# Substitutions in a nanobody directed at bmoB

The starting design is a nanobody of 120 residues, modelled with all three CDR loops against bmoB, the reductase subunit of glycine betaine monooxygenase from Chromohalobacter israelensis. Every structure and every shift in binding described here comes from computation, not experiment.

Target sequence: MTQNFFNPVTTQTWTNGRHNVRCVKVIQETWDVRTFCFMADQPVLFFFKPGQFVTLELEIDGEAVMRSYTISSSPSVPYSFSITVKRLPDGRVSNWLHENLQVGSELVVHGPVGDFNVIDYPADKVLMLSGGVGVTPLMSMTRWFFDTNANVDLQFVHSARTPRDIIFHRELEHIFSRIPDFRLHIVCERGDESGEPWAGFRGYLAQAMLELMVPDYLEREIFCCGPTPYMKAVKQVLKSNGFDMSHYHEESFGATPADVRADVEELAEQAEAEMEAVDTADMLQVEFSNSGKSIRIMPEETVHAAAAKLGLHIPKACGMGICGTCKVKKLAGEVTMEHNGGITEEDEADGYILSCCSTPKSHVAIEF

Starting nanobody: EVQLVESGGRLVRTGGSLRLSCAASGFTFDYYAMGWFRQAPGKEREVVADISSEGGYTWHADFVKGRFTISRDNAKNTVYLQMNSLKPEDTAVYYCAREDTEYFGEYDHWGQGTQVTVSS

A model of the two together, with the target as the first chain:
């Protein structure tokens, strides 16, 4: 039996384009941040410029969705690549990825692309400034510098809300403890509110704090990524102090290349055309009376899925009709409910259903 | 449903002061950066100020710097714009907006706006 080994001499490098990949590892980085690692089914070398991103091609609730994520891994280990995703309470894509993307999941990505990278802007002295999940492109750059023994003087200033929100904390401490010319500074906005003591810098990154941490910051090539107000505040400090902004680089995650955007628009148009061609006579309306929203779904779809498509958040735990967490009151119509003891006869008599295992038999109205 | 409701817009004299409020509901307010925008008749909408989710990072456009101050009260789910030394050029409809937390730099929800008129 012949084994298929990755041959680094003959294996092709990926190029900017459309790629089929499979999730091979999921890492919980913090309580709300996960790293998803991907490989191709056929051997591929995932080289890229540290700081570049990919764009995920997803289908969420029947809709084509495109979202860009920084490649957080280093190209020094090109046999896979990773993205790092912060889950936001109301975030559509980030919640979907956390809930649905697991080892074995397949998806399409576009890339690698992006002008925010350390290869195109070489320098002997670098300052990295990150806020929150903006750490991800800078982590790729840091891993690259570390793995390649780069001859660079690196200062890294990371801002987080609380100590438990520091993404990659243990790895950053490890890397920065091993190299004399590497220095790490972490600023937490609320040092004690996470329940962990914090002896480091507290508050918000300001000029005085930056001067204490990195006295020569005006002499450095600067790479910055974070929420818009964070990046604008950084630029204000730099400009106010006469920094030559040709040495300042930042990343906004909202930019999708025009060719990728055109492909997404075509796919979305094709999906809508296919849905218009579907005879809606078999669809049933589900109304959510408290929100005033409604949707037509196929009889095989659950009431919970209908709510999710409208952005309504019915609690769900087990999803199998056991725990009762998804219980809602039905005001009108009929459903088929396949439960496993998660609802009582008294609740059913009072008009309650388990939304996660209830499918419509007619048009229905839900008190939600 | 995400809702942003601006209030406080009215007629004021040149040199006067005004405080706008934006009440937010339907989302976890302290996870989102917020912005104030304005649009004068016949002009494009422009950013006036923005503020980070915890309120520690603020930015103000040069044309309002020193005169306007953005702030927020996360306990009240409200973002504010304190406007001092008002000029006739500040006459516009002012909008509150929420930054898209999936990707920086885009605003995904907007209020209906509140009219500010500065008389000479």
């Amino acid at each position: 039996m012949t084994q298929n080994f990755f041959n680094p001499v003959t294996t092709q490098t990926w190029t900017n384009g459309r790629h089929n990949v499979r999730c091979v590892k999921v890492i919980q980085e913090t309580w709300d941040v996960r790293t998803f690692c991907f490989m191709a089914d056929q051997p591929v070398l995932f080289f890229f410029k540290p700081g570049q991103f990919v764009t995920l091609e997803l289908e969420i609730d029947g809709e084509a969705v495109m979202r860009s994520y920084t490649i957080s891994s280093s190209p020094s280990v090109p046999y896979s690549f990773s993205i790092t995703v912060k889950r936001l309470p109301d975030g559509r894509v980030s919640n979907w990825l956390h809930e649905n993307l697991q080892v074995g999941s397949e998806l399409v990505v576009h890339g690698p692309v992006g002008d925010f990278n350390v290869i195109d802007y070489p320098a002997d002295k670098v300052l990295m400034l990150s806020g929150g999940v903006g750490v991800t492109p800078l982590m790729s750059m840091t891993r690259w510098f570390f793995d390649t023994n780069a001859n660079v003087d690196l200062q890294f200033v990371h801002s987080a809300r609380t100590p438990r929100d520091i993404i990659f904390h243990r790895e950053l401490e490890h890397i920065f403890s091993r190299i004399p010319d590497f220095r790490l500074h972490i600023v937490c906005e609320r040092g004690d509110e996470s329940g962990e003591p914090w002896a480091g810098f507290r508050g918000y990154l300001a000029q005085a704090m930056l001067e204490l941490m990195v006295p020569d910051y005006l002499e450095r090539e600067i790479f910055c990524c974070g929420p818009t107000p964070y990046m604008k505040a950084v630029k204000q400090v730099l400009k106010s102090n006469g920094f030559d902004m040709s040495h300042y680089h930042e990343e906004s995650f909202g930019a999708t290349p025009a060719d990728v955007r055109a492909d997404v628009e075509e796919l979305a148009e094709q999906a809508e055309a296919e849905m218009e061609a579907v005879d809606t006579a078999d669809m049933l309306q589900v109304e959510f009376s408290n929100s005033g929203k409604s949707i037509r779904i196929m009889p095989e779809e659950t009431v919970h899925a209908a709510a999710a498509k409208l952005g309504l958040h019915i609690p769900k735990a087990c999803g199998m009709g056991i725990c009762g967490t998804c219980k809602v009151k039905k005001l009108a119509g009929e459903v088929t409910m396949e439960h496993n003891g998660g609802i009582t006869e008294e609740d059913e008599a009072d008009g309650y259903i388990l939304s996660c295992c209830s499918t419509p038999k007619s048009h229905v109205a839900i008190e939600f | 449903e995400v809702q942003l409701v601006e209030s406080g817009g009215r007629l004021v004299r040149t040199g006067g002061s005004l405080r706008l409020s934006c009440a937010a509901s339907g989302f976890t307010f302290d996870y989102y950066a917020m912005g104030w925008f304005r649009q004068a008749p016949g002009k494009e909408r422009e950013v006036v100020a923005d503020i980070s989710s915890e309120g520690g990072y603020t930015w103000h456009a040069d044309f309002v710097k020193g005169r306007f101050t953005i702030s927020r009260d996360n306990a009240k789910n409200t973002v504010y714009l304190q406007m001092n030394s008002l000029k006739p050029e500040d006459t516009a409809v002012y909008y509150c907006a929420r930054e898209d937390t999936e990707y920086f730099g885009e605003y995904d929800h907007w209020g209906q706006g509140t009219q500010v008129t500065v008389s000479s």

Numbering runs sequentially along each chain and follows no antibody scheme. The binder's CDR1 lies against target Leu88, Pro89, Asp90 and Arg161. In CDR2, Tyr57 rests on target Tyr204, Leu205 and the helix that carries Pro229, while binder Asp50 and Trp59 meet target Lys232. CDR3 hydrogen-bonds to target Thr228 and reaches the strand containing target Arg67 and Ser68. Each candidate is built on the best design so far, called the reference, and compared with it.

1. Is A33S/G35S/S53W/T101S/Y103E good or bad for predicted binding? Good, by a large margin, and this candidate becomes the reference. Binder Ser53 has no lasting contact, whereas Trp53 lies against target Arg161 and Pro227 and hydrogen-bonds to Glu189. Binder Ser101 sits more closely on target Leu88, and binder Glu103 leaves target Ser68, Tyr69 and Phe253 for the stretch from Gly254 to Thr256. Binder Ser33 stays on target Pro229, and position 35 remains outside the interface. An aromatic ring against arginine is a plausible source of the gain, but no substitution is isolated here.

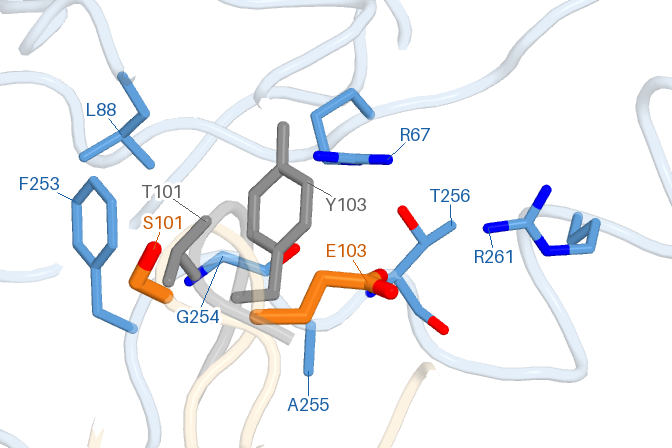
Binder substitutions Y103E and T101S are shown with old side chains in gray, new ones in orange, and target residues, including Arg67, Leu88 and Phe253, in blue. In every panel, a dashed line is a polar contact in that particular model; some don't hold up in repeat predictions, and the text doesn't count them.

2. Does S52N/E103H reduce predicted binding to the target? No, binding is expected to hold, and the reference stays. Binder Asn52 rests on target Pro229 as the serine does. Binder His103 gives up the glutamate's contacts from target Gly254 to Thr256, lying instead against Arg67, Ser68 and Phe253 and hydrogen-bonding to Arg67 and the Ser68 backbone. This looks like an even exchange.

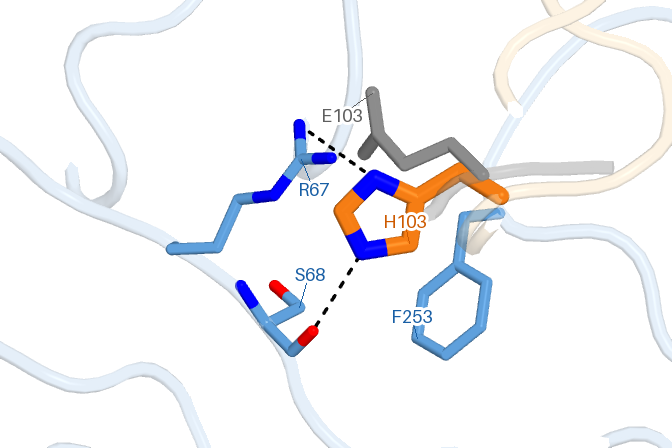
Binder substitution E103H appears with target Arg67, Ser68 and Phe253, the old binder overlaid on the new pose.

3. Is modelled binding enhanced by S52N/E103H/E106Q? No, it is essentially unaltered, and none of these is kept. Binder Asn52 and His103 sit much as in candidate 2. Unlike the glutamate it replaces, binder Gln106 reaches target Phe253 and hydrogen-bonds to its backbone, while binder Thr28 loses touch with target Pro89. An added hydrogen bond need not improve the interface as a whole.

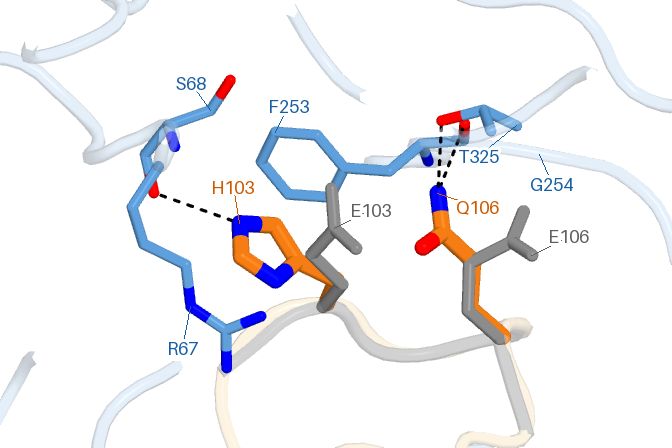
Binder substitutions E103H and E106Q appear with target Arg67, Ser68, Phe253 and Gly254, the old binder overlaid on the new pose.

4. Would S52R/E103H be expected to hold the target more firmly than the reference does? No, far less firmly, and the candidate is dropped. It has no reliable placement on the target, so its contacts cannot be read. It differs from candidate 2 only at binder position 52, which points to the arginine. Serine and asparagine both fit against target Pro229, where a long, positively charged side chain probably does not.

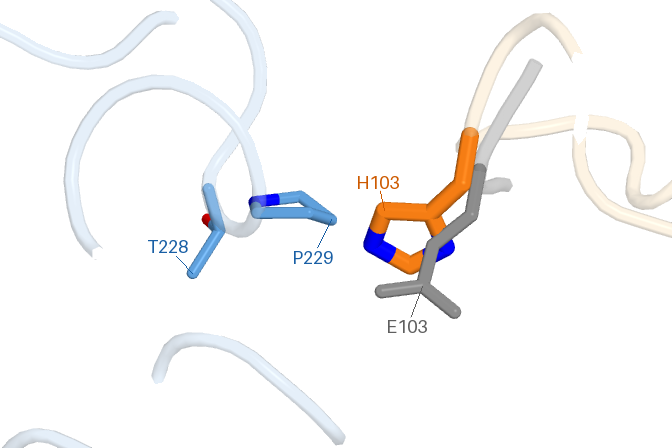
Binder substitution E103H is drawn with target Thr228 and Pro229, the old binder overlaid on the new pose.

5. Good or bad for computed binding: E54D/G55T/E103H? Slightly good, and all three pass into the reference. The shorter binder Asp54 keeps the salt bridge to target Arg190, gains a hydrogen bond to Tyr204 and no longer crowds the negative charge of Glu189. Binder His103 again settles on target Arg67, Ser68 and Phe253, while binder position 55 makes no lasting contact either way. Reduced repulsion may help, though the credit cannot be divided.

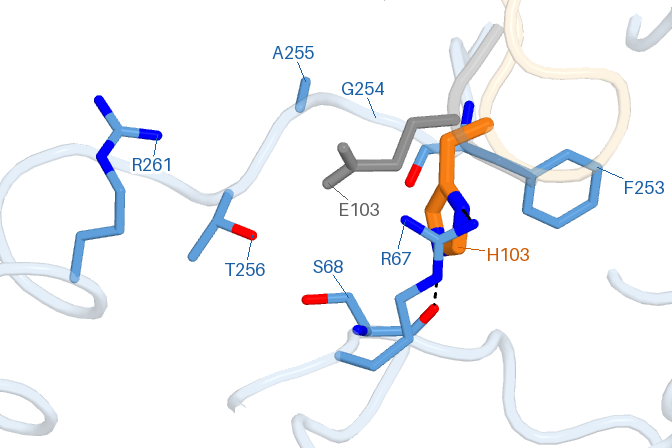
Binder substitution E103H is shown with target Arg67, Ser68 and Phe253 through Thr256.

6. Does W59E/G105H reduce predicted binding? Yes, it reduces it greatly, and the reference stands. In the reference, binder Trp59 lies along target Lys232, and the backbone of binder Gly105 hydrogen-bonds to target Thr228. The candidate yields no trustworthy bound structure. Glutamate might pair with lysine but lacks tryptophan's broad surface, and histidine may not fit where glycine brings the backbone so close. Either or both could be responsible.

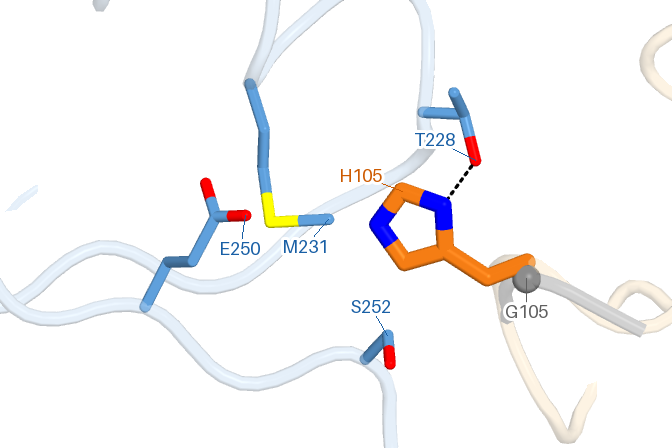
Binder substitution G105H appears with target Thr228, Met231, Glu250 and Ser252, the old binder overlaid on the new pose.

7. Is expected binding enhanced by I51Y/E99A? No, it is sharply diminished, and neither substitution is kept. Where this candidate would sit is uncertain. Alanine cannot make the side-chain hydrogen bonds that binder Glu99 offers target Thr228. Binder Ile51 only grazes target Pro229, but a bulkier tyrosine might disturb the nanobody's own packing. The two effects cannot be separated.

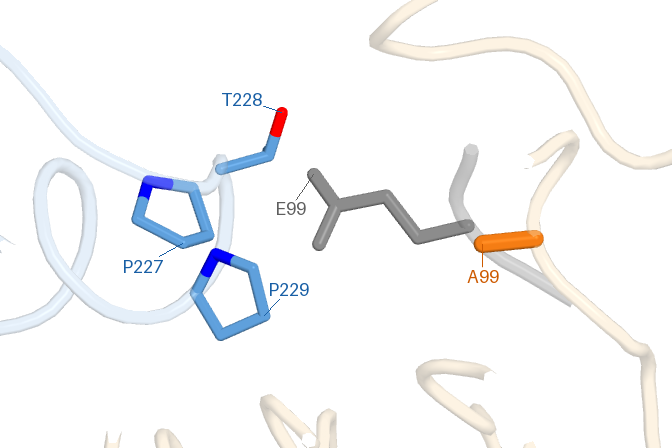
Binder substitution E99A is shown with target Pro227, Thr228 and Pro229.

8. Does D30E/T55S leave the target more firmly bound in the model than the reference does? Yes, more firmly, and it becomes the new reference. The contacts do not explain why. Binder Glu30 only brushes target Arg161, losing the backbone hydrogen bond that the aspartate makes, and neither threonine nor serine at binder position 55 engages the target steadily. Binder Asp54 even moves near the like charge of target Glu189.

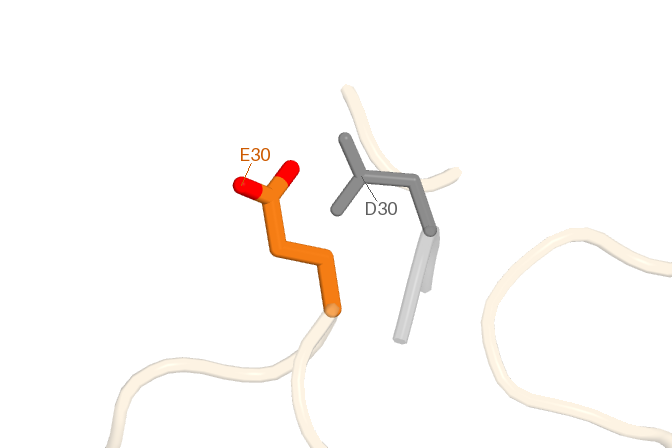
Binder substitution D30E is shown, with no target residue near enough to draw.

9. Is E30D/Y107F good or bad for predicted binding? Neither, so the reference is unchanged. Binder Asp30 recovers its backbone hydrogen bond to target Arg161, while binder Phe107 loses the tyrosine's faint contact with target Thr228. Unless the effects cancel, neither contact seems to matter much.

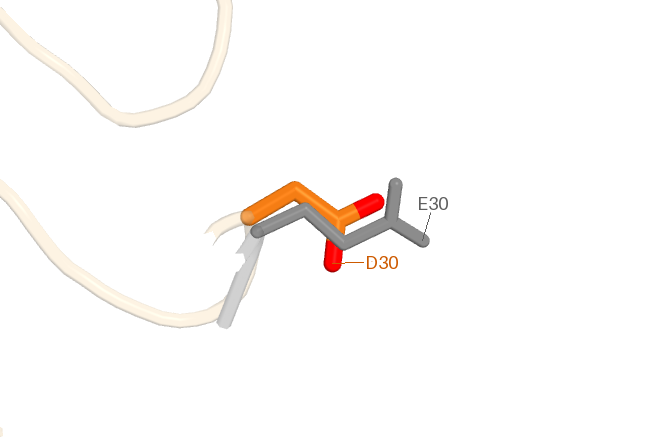
Binder substitution E30D is shown, with no target residue within drawing range.

10. Does W53Y reduce computed binding? No, it holds, and the reference keeps its tryptophan. Binder Tyr53 likewise lies against target Arg161 and Arg190 and hydrogen-bonds to Glu189. Both side chains offer a flat ring and a hydrogen-bond donor, which probably makes them interchangeable here. Binder Asp54 loses its salt bridge to target Arg190 without evident net cost.

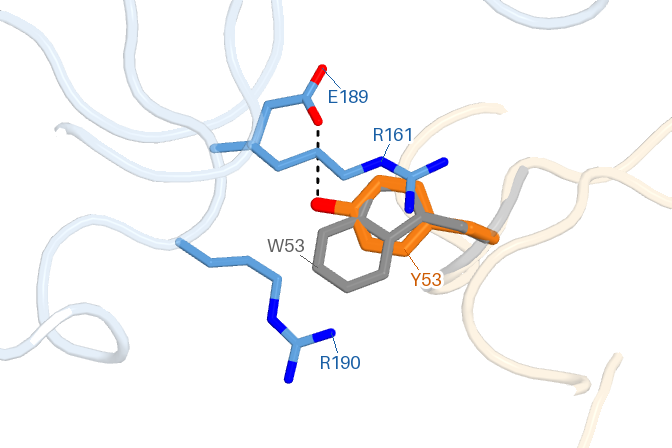
Binder substitution W53Y is shown with target Arg161, Glu189 and Arg190.

11. Is predicted binding enhanced by E30D/Y31F? No, it is about the same, and the pair is set aside. Binder Asp30 again hydrogen-bonds through its backbone to target Arg161. Binder Phe31 preserves both the tyrosine's contact with target Pro89 and its backbone hydrogen bond to Arg161, suggesting that the hydroxyl is dispensable.

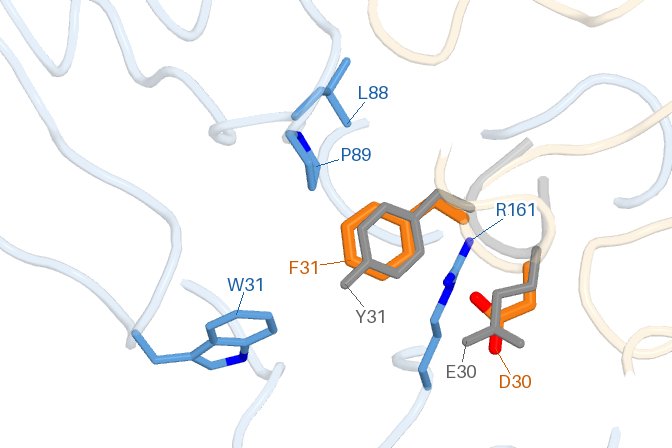
Binder substitutions Y31F and E30D are shown with target Trp31, Leu88, Pro89 and Arg161.

12. Would W53Y/T58V/S101A be expected to grip the target more firmly than the reference does? Yes, slightly, and all three are carried forward. Binder Tyr53 keeps the tryptophan's partners, position 58 stays off the target, and binder Ala101 rests on target Leu88 as the serine does. Binder Thr28 and Glu102 regain contact with target Pro89 and Leu88, respectively. Since W53Y alone is neutral, the gain probably involves the other substitutions. Alanine may suit the nonpolar leucine, but it is not tested alone.

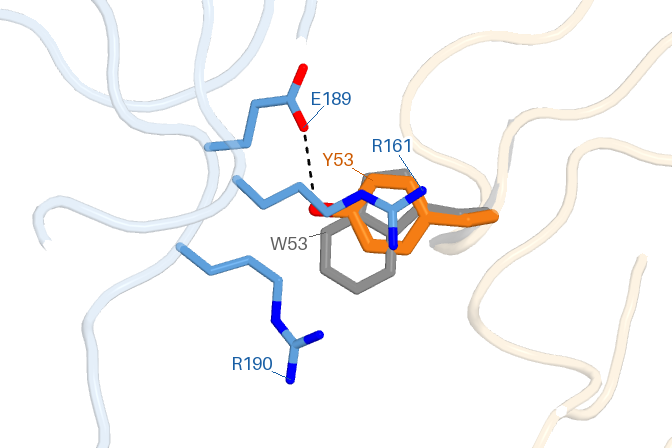
Binder substitution W53Y appears with target Arg161, Glu189 and Arg190, the old binder overlaid on the new pose.

13. Good or bad for modelled binding: H103D? Bad, so the histidine stays. Binder Asp103 forms a salt bridge with target Arg67 and hydrogen-bonds to the backbone of Gly254 and Ala255, but leaves Ser68 and Phe253. Farther away, binder Phe27, Thr28 and Tyr57 lose contact with target Asp90, Pro89 and Leu205, respectively. The lost packing seems to outweigh the new charge pair. Negative charge alone is an unlikely cause, since the longer glutamate at this position fares about as well as histidine in the comparisons for candidates 2 and 3.

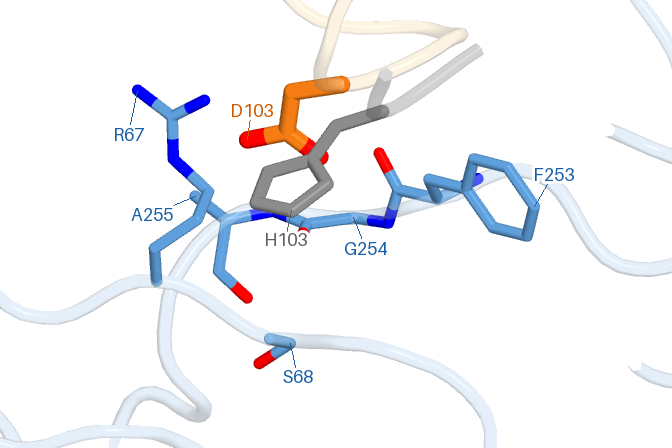
Binder substitution H103D is shown with target Arg67, Ser68, Phe253, Gly254 and Ala255.

14. Does F27R/E30D reduce predicted binding? No, it holds level, and the reference remains. Binder Phe27 touches target Asp90, but the arginine forms no lasting contact despite its opposite charge, and binder Asp30 makes none either. New contacts from binder Thr28 to target Asp90 and from binder Tyr31 to target Leu88 may compensate.

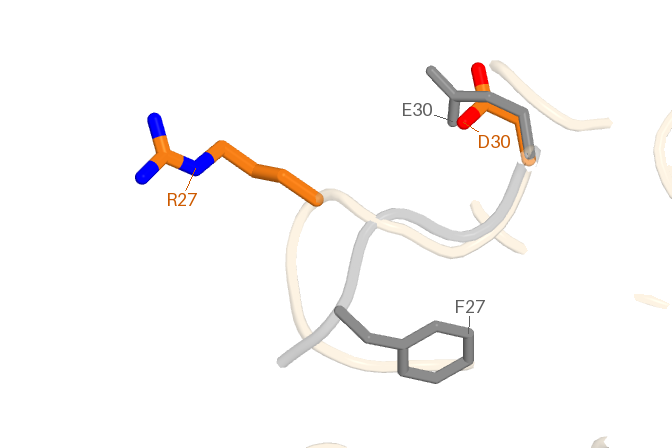
Binder substitutions F27R and E30D appear with the old binder overlaid on the new pose and no target residue near enough to draw.

The best design overall is candidate 12, which has a confidently modelled interface and is predicted to bind far better than the start. Relative to the start, it carries D30E/A33S/G35S/S53Y/E54D/G55S/T58V/T101A/Y103H.

Final nanobody: EVQLVESGGRLVRTGGSLRLSCAASGFTFEYYSMSWFRQAPGKEREVVADISYDSGYVWHADFVKGRFTISRDNAKNTVYLQMNSLKPEDTAVYYCAREDAEHFGEYDHWGQGTQVTVSS

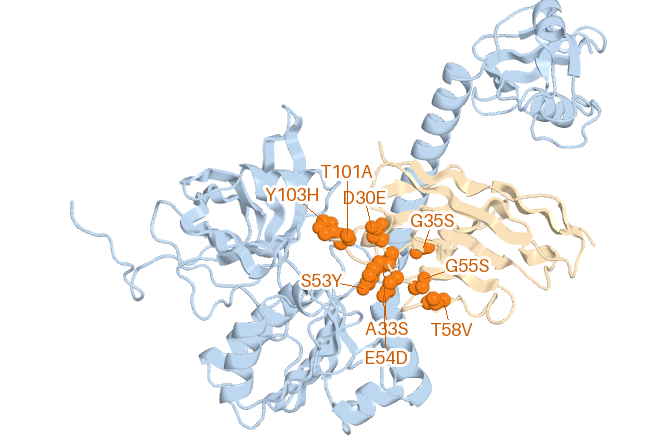
The whole final complex shows the target in pale blue, the binder in pale orange, and side chains that differ from the start as orange spheres.

What does this target want from a binder? In CDR2, the predictions favor an aromatic hydrogen-bond donor, tyrosine or tryptophan, at position 53, facing target Arg161, Glu189 and Arg190. They also favor a compact residue at binder position 52, against target Pro229. In CDR3, they favor histidine over aspartate at 103, beside target Arg67, Ser68 and Phe253, and the improved designs place a small side chain at 101 against target Leu88.

The favored designs also keep binder Tyr57 on the target's Pro229 helix, binder Asp50 and Trp59 at target Lys232, binder Glu99 and Gly105 at target Thr228, and binder Phe104 on target Gly226 and Pro227, though none of these is tested singly. Binder positions 27, 30, 31, 106 and 107 tolerate the substitutions tried. The predictions argue against arginine at 52, aspartate at 103, and the pairs W59E/G105H and I51Y/E99A, both of which alter binder residues that meet the target helix from Thr228 to Lys232.